# Fitting a helical minibinder to a bacterial ATP-binding protein

The target is an ATP-binding protein from Streptosporangiales. Its site is mostly helical, combining a hydrophobic patch with acidic side chains, several arginines and a glycine-rich loop.

The target sequence is: MSPSSVVLLPYAPSSVAVARQCLSADLHEWGVYETAIDDAVLVVSELLSNALRHAHPLPCGQVRVAWRWTDGHVEVAVSDGGAATEPRAGRAPLSSLGGRGLGIVEYLADRWGVRHDGEVTTVWAVVTALNPAMNGHVPVPEPVVQECI

The starting 72-residue minibinder is: SLEELLERFKSGDPEPYLEELAERMSFEDFKELYRALTSEEFTRAYPEDADRYADTFLDLMSRIYRRRREAQ

Structure prediction before any mutation:
Amino acid sequence: MSPSSVVLLPYAPSSVAVARQCLSADLHEWGVYETAIDDAVLVVSELLSNALRHAHPLPCGQVRVAWRWTDGHVEVAVSDGGAATEPRAGRAPLSSLGGRGLGIVEYLADRWGVRHDGEVTTVWAVVTALNPAMNGHVPVPEPVVQECI
Amino acid sequence: SLEELLERFKSGDPEPYLEELAERMSFEDFKELYRALTSEEFTRAYPEDADRYADTFLDLMSRIYRRRREAQ
């Protein structure tokens, strides 16, 4: 079973810090390497900041943030009520988002996209979390690092 | 450096500095700086401003990287 989380956050700038903290804590608990956690934190920060600046909240007045750890990949998704400052009908999602501040996601993500389900817009990205030191092999069974506490 | 970035935030005009920095800074250097701005140490040192600095830095760098990619 692939661990995942979903949070609903206030539609406010302070929610970016909350999302960073929750995502980091979950990925650390799930055993994700620190470099991949750093990448995922950047991704969630850009996606959420973009939604808060350029989109409407969900009907409930909040924004939804979700993440999943699967087979060496972190997926992050942000759902909102759609663009506040642009036409909603017929727009090519990638070209409009590429013009609006996903410069970091383009650098980090293997892939990303936009999905529309009625009035809800979801922007998602996937980051590969390969161990940069070794090609998929841990040199020893990972012991608990007691000295880091 | 983080100290230099903080001086530019306090002066109210960080974007020209970040444009020059992006020319010289690797993407890995950018990640390290963002990690520093979101660290517990920094948040404890600047409890009223840390989130705002981190968010502003990210927004500006996001726009700079996007603009440079599109110029290619």

All structures and binding outcomes here come from computation, and none has been measured. Each mutant is built on the current lead, the best design so far, and compared with it. Swaps are always in the binder.

## The polar contacts

The first mutant combines Asp55Glu and Ser62Ile in the binder's fifth helix. Asp55 forms a salt bridge with target Arg20, while Ser62 hydrogen-bonds to the target's Glu46 and Gly101 backbone and touches its Ile104. Versus the starting design, this mutant is predicted to be a far weaker binder. It has no reliable docking position. Branched isoleucine may crowd the loop while giving up serine's hydrogen bonds, though either swap could be responsible.

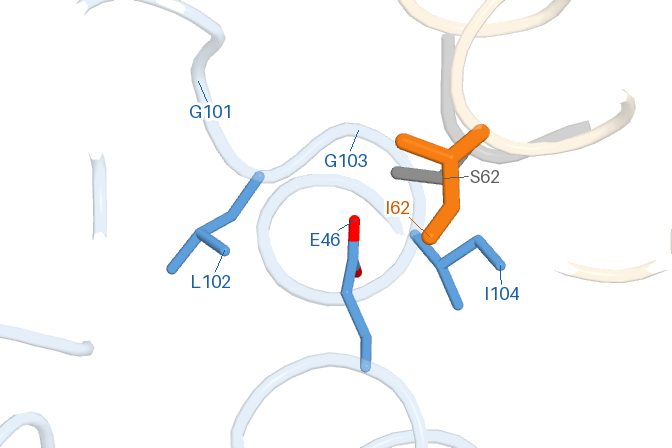
Ser62Ile near target Glu46, Gly101 and Ile104, with the old side chain gray, the new one orange and target residues blue. Here and below, any dashes link polar atoms that lie close in one sampled model; the discussion ignores those that don't recur across predictions.

Lys31Thr and Tyr34Asn change the third helix. Lys31 pairs with target Asp39, Tyr34 hydrogen-bonds to target Arg20 and Ser45, and both lean on target Leu42. Together, the swaps are predicted to strongly disfavor binding. No dependable complex emerges, perhaps because the shorter side chains cannot reach those polar partners or cover the leucine.

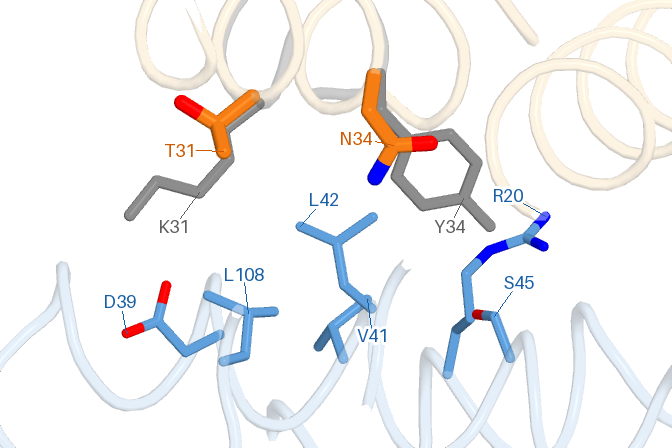
Tyr34Asn and Lys31Thr, laid onto the earlier design's pose, near target Arg20, Asp39, Leu42 and Ser45.

Thr38Gln and Asp59Trp replace a threonine resting on target Arg20 and an aspartate paired with target Arg53. The computed verdict is a badly impaired binder. Gln38 adds a hydrogen bond to Arg20, Trp59 lies against Arg53 without a salt bridge, and binder Arg35 loses its packing against target Asp38. The added bulk may fit poorly, but these contacts do not explain so large a drop.

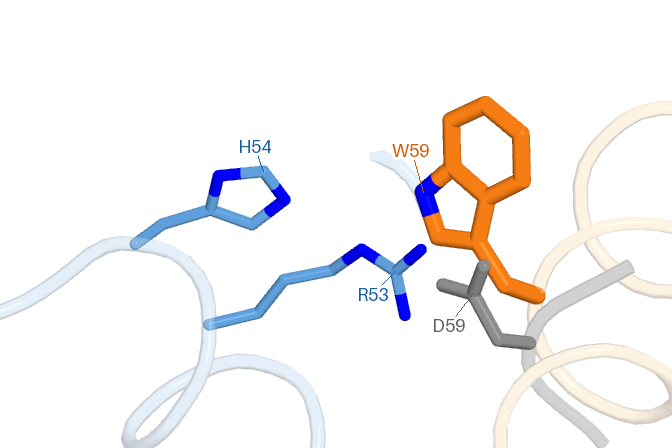
Asp59Trp beside target Arg53 and His54.

Tyr34Leu and Glu70Lys alter the tyrosine that bonds to target Arg20 and Ser45, plus a glutamate with no lasting target contact. The resulting complex is expected to be far looser than with the current lead, still the starting design. The binder's placement becomes uncertain. Losing tyrosine's ring and hydroxyl seems the likelier cause, although the distant charge reversal is not tested alone.

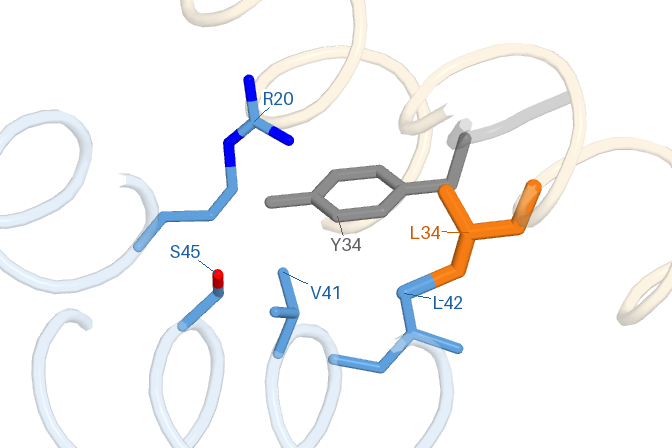
Tyr34Leu among target Arg20, Val41, Leu42 and Ser45.

## Along the target helix from Gly103 to Tyr107

Leu6Ile changes a first-helix residue with no steady target contact, and its companion Tyr65Leu replaces a ring lying on target Gly103 and Tyr107. Against the current lead, this mutant is predicted to bind more strongly, and both swaps carry forward.

Leu65 keeps both contacts and adds target Ile104. Elsewhere, binder Phe27 and Met61 reach target Leu42, and binder Asp55 bonds to target Ser49, while binder Phe30 leaves the hydrophobic patch. The smaller leucine plausibly lets the helices settle differently, though a contribution from Ile6 cannot be excluded.

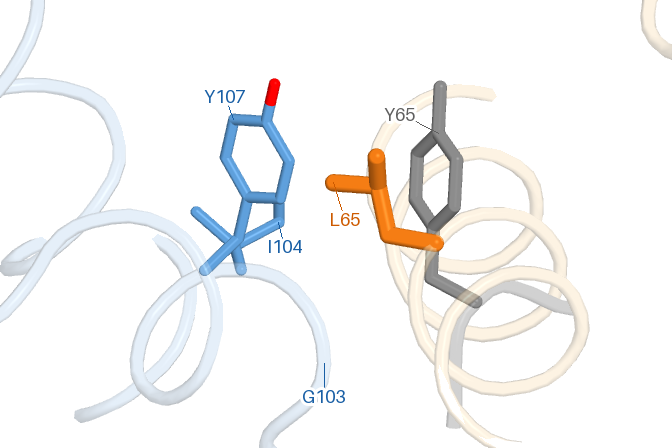
Tyr65Leu against target Gly103, Ile104 and Tyr107.

One turn along, Arg69Tyr replaces an arginine that touches target Glu106 and hydrogen-bonds to its backbone. The swap is modelled as disfavoring binding. Tyr69 makes no persistent contact, suggesting that a flexible, positive side chain suits this acidic edge better than a ring.

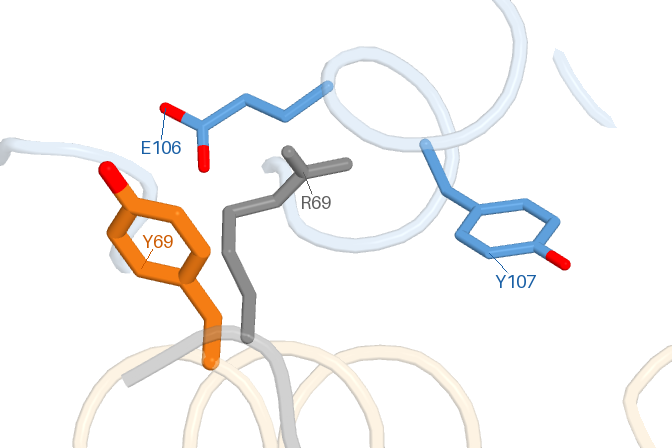
Arg69Tyr near target Glu106 and Tyr107.

Arg66Met and Arg69Lys change two binder arginines, which touch target Gly98 and Glu106 respectively. The predicted verdict is a roughly equivalent binder, so the lead stays. Met66 rests against target Arg100, Gly103 and Glu106, and Lys69 forms a salt bridge with that glutamate. Keeping the positive charge may be enough at position 69.

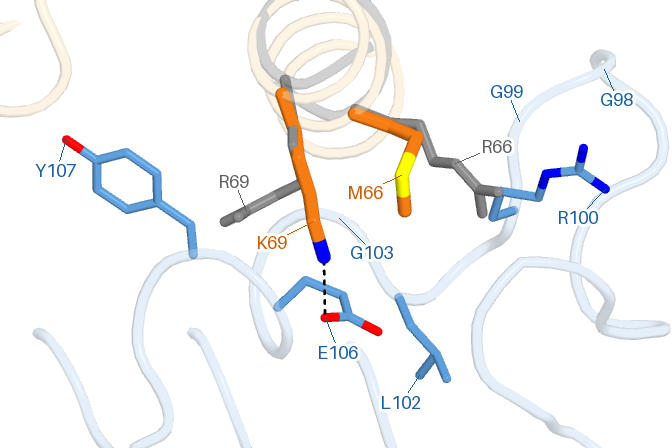
Arg66Met and Arg69Lys near target Gly98, Arg100, Gly103 and Glu106.

Leu65Lys replaces the leucine covering target Gly103, Ile104 and Tyr107. The modelled complex is far looser than with the current lead. No convincing binding arrangement appears, probably because burying a charge on this nonpolar surface means stripping away its water with little in return.

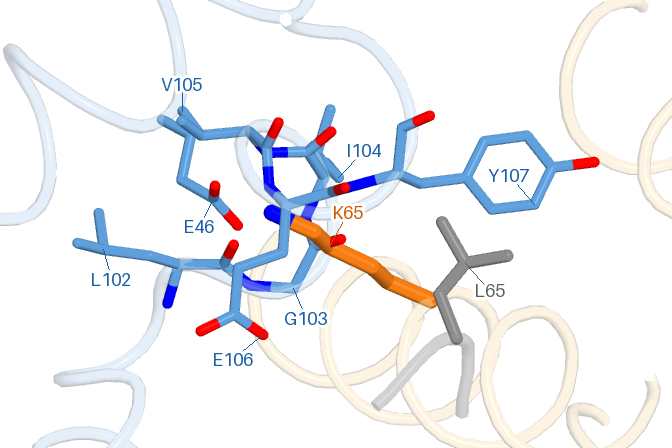
Leu65Lys, laid onto the earlier design's pose, near target Gly103, Ile104 and Tyr107.

## Along the target helix from Asp38 to Arg53

Asp55Glu and Leu58Pro both lie in the fifth helix. In the current lead, Asp55 bonds to target Ser49 and Arg53, and Leu58 sits against target Ser45 and Ile104. This mutant is expected to be much the weaker binder. Its position on the target is unresolved. Proline is the main suspect, since it lacks the backbone hydrogen that a helix needs, but glutamate may contribute.

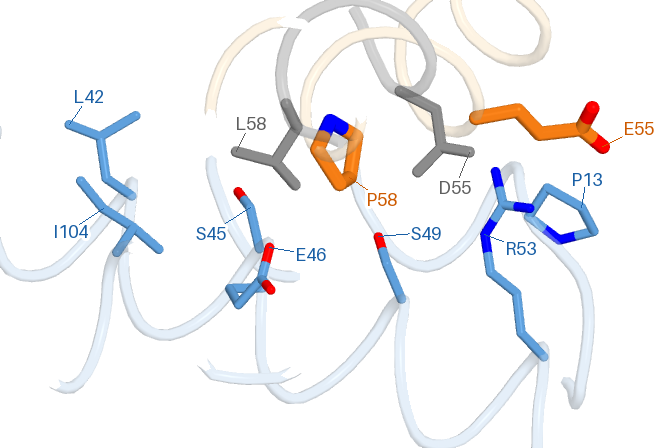
Leu58Pro and Asp55Glu near target Ser45, Ser49, Arg53 and Ile104.

Arg35His and Ser62Tyr replace an arginine paired with target Asp38 and a serine that hydrogen-bonds to target Glu46 and the backbone of Gly101 and Gly103. In the prediction, these swaps heavily disfavor binding. There is no trustworthy complex to inspect. Both bulky replacements for Ser62 accompany large losses, hinting at tight space beside the loop, though neither comes alone.

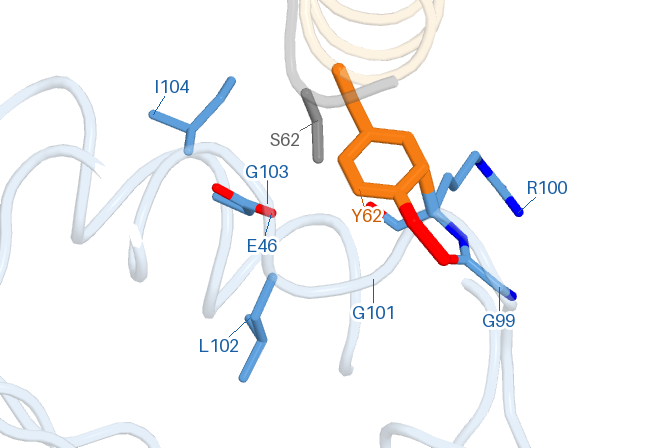
Ser62Tyr beside target Glu46 and the stretch from Gly99 to Ile104.

Lys31Leu changes just the lysine that pairs with target Asp39 and lies across target Leu42. The computed verdict is a severely impaired binder, with no settled placement. Leucine offers hydrocarbon for packing but no charge, so the salt bridge, or the reach of an unbranched chain, appears to matter greatly.

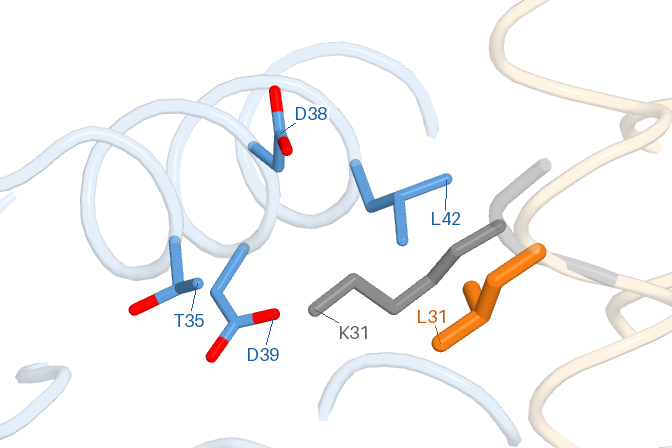
Lys31Leu, laid onto the earlier design's pose, near target Thr35, Asp38, Asp39 and Leu42.

## The hydrophobic patch and its charged borders

Leu65Met and Arg69Trp alter the leucine on target Gly103, Ile104 and Tyr107 and the arginine on target Glu106. The complex is predicted to be looser than with the current lead. Met65 keeps leucine's partners, whereas Trp69 only grazes Glu106. This echoes Arg69Tyr and points toward the ring as the likelier problem.

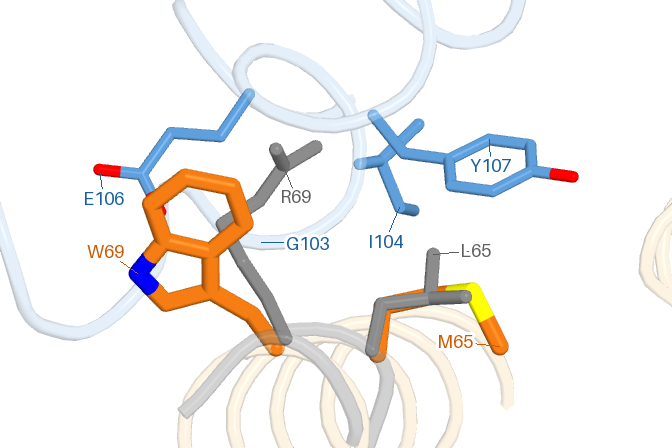
Leu65Met and Arg69Trp against target Gly103, Ile104, Glu106 and Tyr107.

Another mutant pairs Leu65Met, on that same patch, with Asp59Ile, at the aspartate bridging to target Arg53. In the model it binds about as well as the current lead, and neither swap is kept. Ile59 leans on Arg53, and Met65 touches target Gly103 and Tyr107 but no longer Ile104. Unless the effects cancel, methionine is acceptable at 65 and the salt bridge from 59 is dispensable.

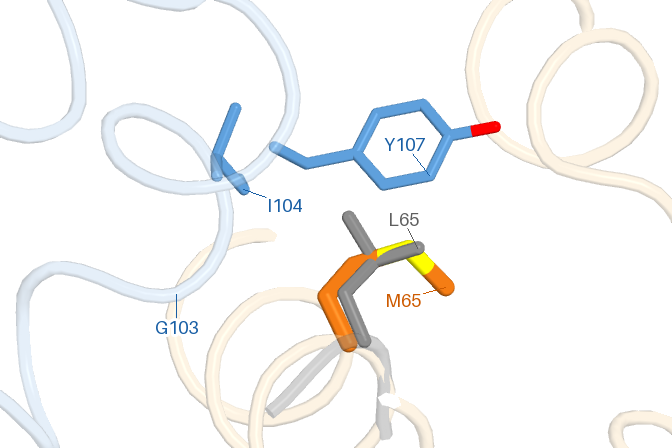
Leu65Met beside target Gly103, Ile104 and Tyr107.

Asp55Met replaces the aspartate that hydrogen-bonds to target Ser49 and pairs with target Arg53. The swap has an essentially neutral influence on predicted binding, so the lead is unchanged. Met55 nestles against target Pro13 and Ser49, and binder Arg66 gains a salt bridge to target Glu106. These additions may offset the lost polar bonds.

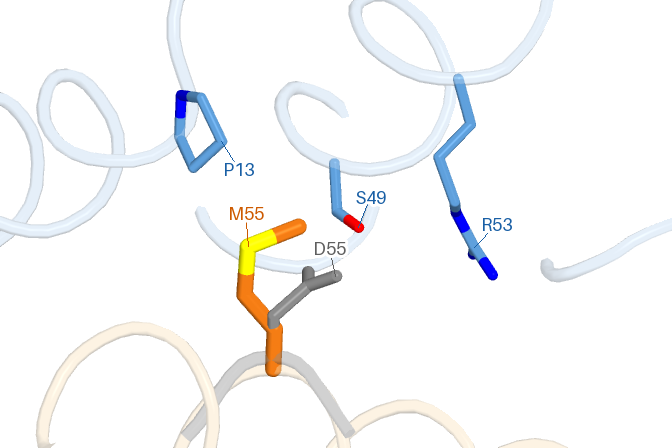
Asp55Met near target Pro13, Ser49 and Arg53.

Phe27Arg and Asp55Glu change a third-helix ring resting on target Leu42, Tyr107 and Leu108, along with that same aspartate. The modelled verdict is a greatly impaired binder that cannot be placed with confidence. A charge in the hydrophobic patch is the likely culprit. Still, every mutant carrying Asp55Glu fares very poorly, and tolerance for methionine there does not clear glutamate.

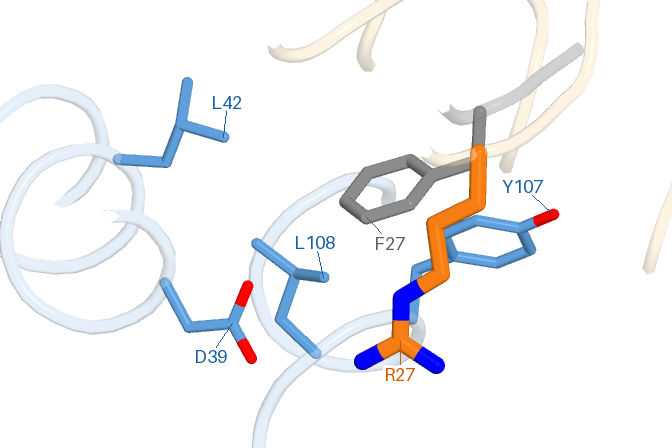
Phe27Arg among target Asp39, Leu42, Tyr107 and Leu108.

Arg35Lys and Asp59Arg alter residues that form salt bridges with target Asp38 and Arg53 respectively. The complex is expected to be tighter than with the current lead, and both swaps carry forward.

Lys35 lies against target Asp38 and pairs with both it and Glu34. Arg59 packs beside target Arg53 despite their like charges. Arginines can stack their flat ends together, which may soften the repulsion, while lysine may fit the acidic cluster better. Neither swap can be credited alone.

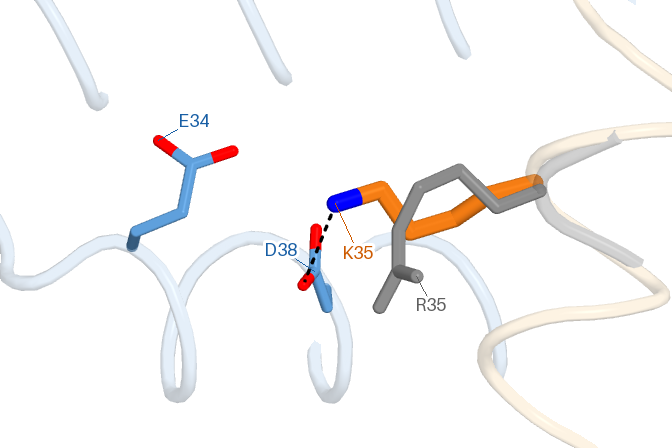
Arg35Lys beside target Glu34 and Asp38.

## Within and behind the binding face

Met61Pro replaces a fifth-helix methionine spanning target Leu42 and Ile104. Versus the current lead, this mutant is predicted to bind far more weakly. Pro61 retains only Ile104, and the binder shifts. Its Phe27 and Phe30 rearrange on the patch, its Leu58 leaves target Ile104, and its Ser62 loses the bond to target Glu46. A distorted helix would account for such widespread changes.

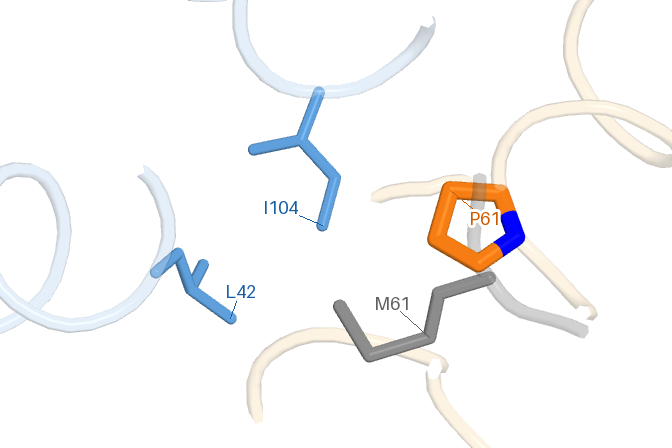
Met61Pro near target Leu42 and Ile104.

Tyr46Phe removes a hydroxyl from a binder loop residue that makes no lasting target contact. The swap is computed to favor binding and joins the lead. Phe46 also stays clear of the target. Binder Leu65 regains contact with target Gly103, while binder Tyr34 loses packing against target Ser45 and binder Lys35 loses its bridge to target Glu34. These changes do not explain the gain, which might arise within the binder's own fold.

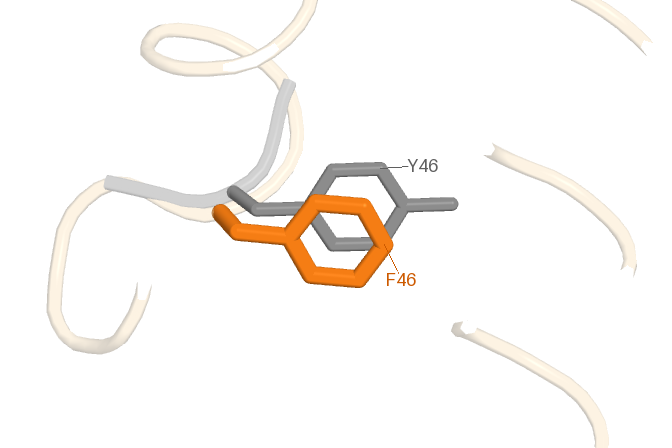
Tyr46Phe, with no target residue close enough to be drawn.

## What this target wants from a binder

The best design overall carries Leu6Ile, Arg35Lys, Tyr46Phe, Asp59Arg and Tyr65Leu. It is predicted to bind far better than the starting design, and its interface is modelled with confidence.

Its sequence is: SLEELIERFKSGDPEPYLEELAERMSFEDFKELYKALTSEEFTRAFPEDADRYADTFLRLMSRILRRRREAQ

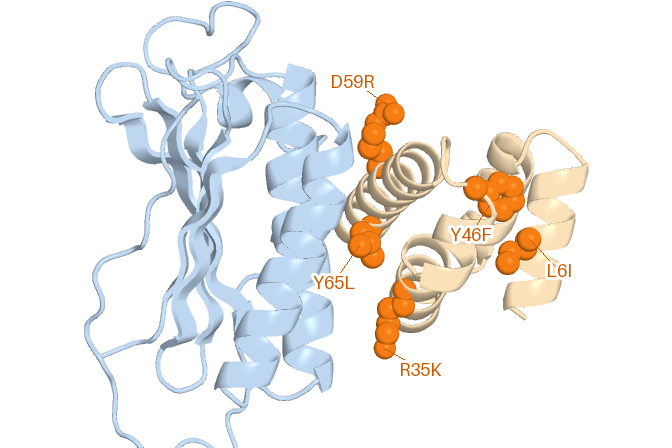
The whole final complex, with the target pale blue, the binder pale orange and side chains that differ from the start as orange spheres.

The predictions favor a hydrophobic center presented by two helices. Binder Phe27, Leu58, Met61 and Leu65 together cover target Leu42, Ile104, Tyr107 and Leu108. Leucine suits position 65, and methionine appears tolerable there.

Around that center, they favor lysine at binder position 31 for target Asp39, tyrosine at 34 for target Arg20 and Ser45, and a positive side chain at 35 for target Asp38. A small hydrogen-bonding serine at 62 fits beside target Glu46 and the glycine-rich loop. Of these, only position 31 is tested alone.

Binder positions 55 and 59 can give up their negative charge, though not every replacement fares well. Position 69 does better with arginine or lysine than with a ring, even though it is not among the final design's steady contacts. Positions away from the interface deserve attention too, as Phe46 shows.

The predictions argue against charges on the hydrophobic patch, proline in the fifth helix, bulk at position 62, and shorter side chains in place of binder Lys31 or Tyr34.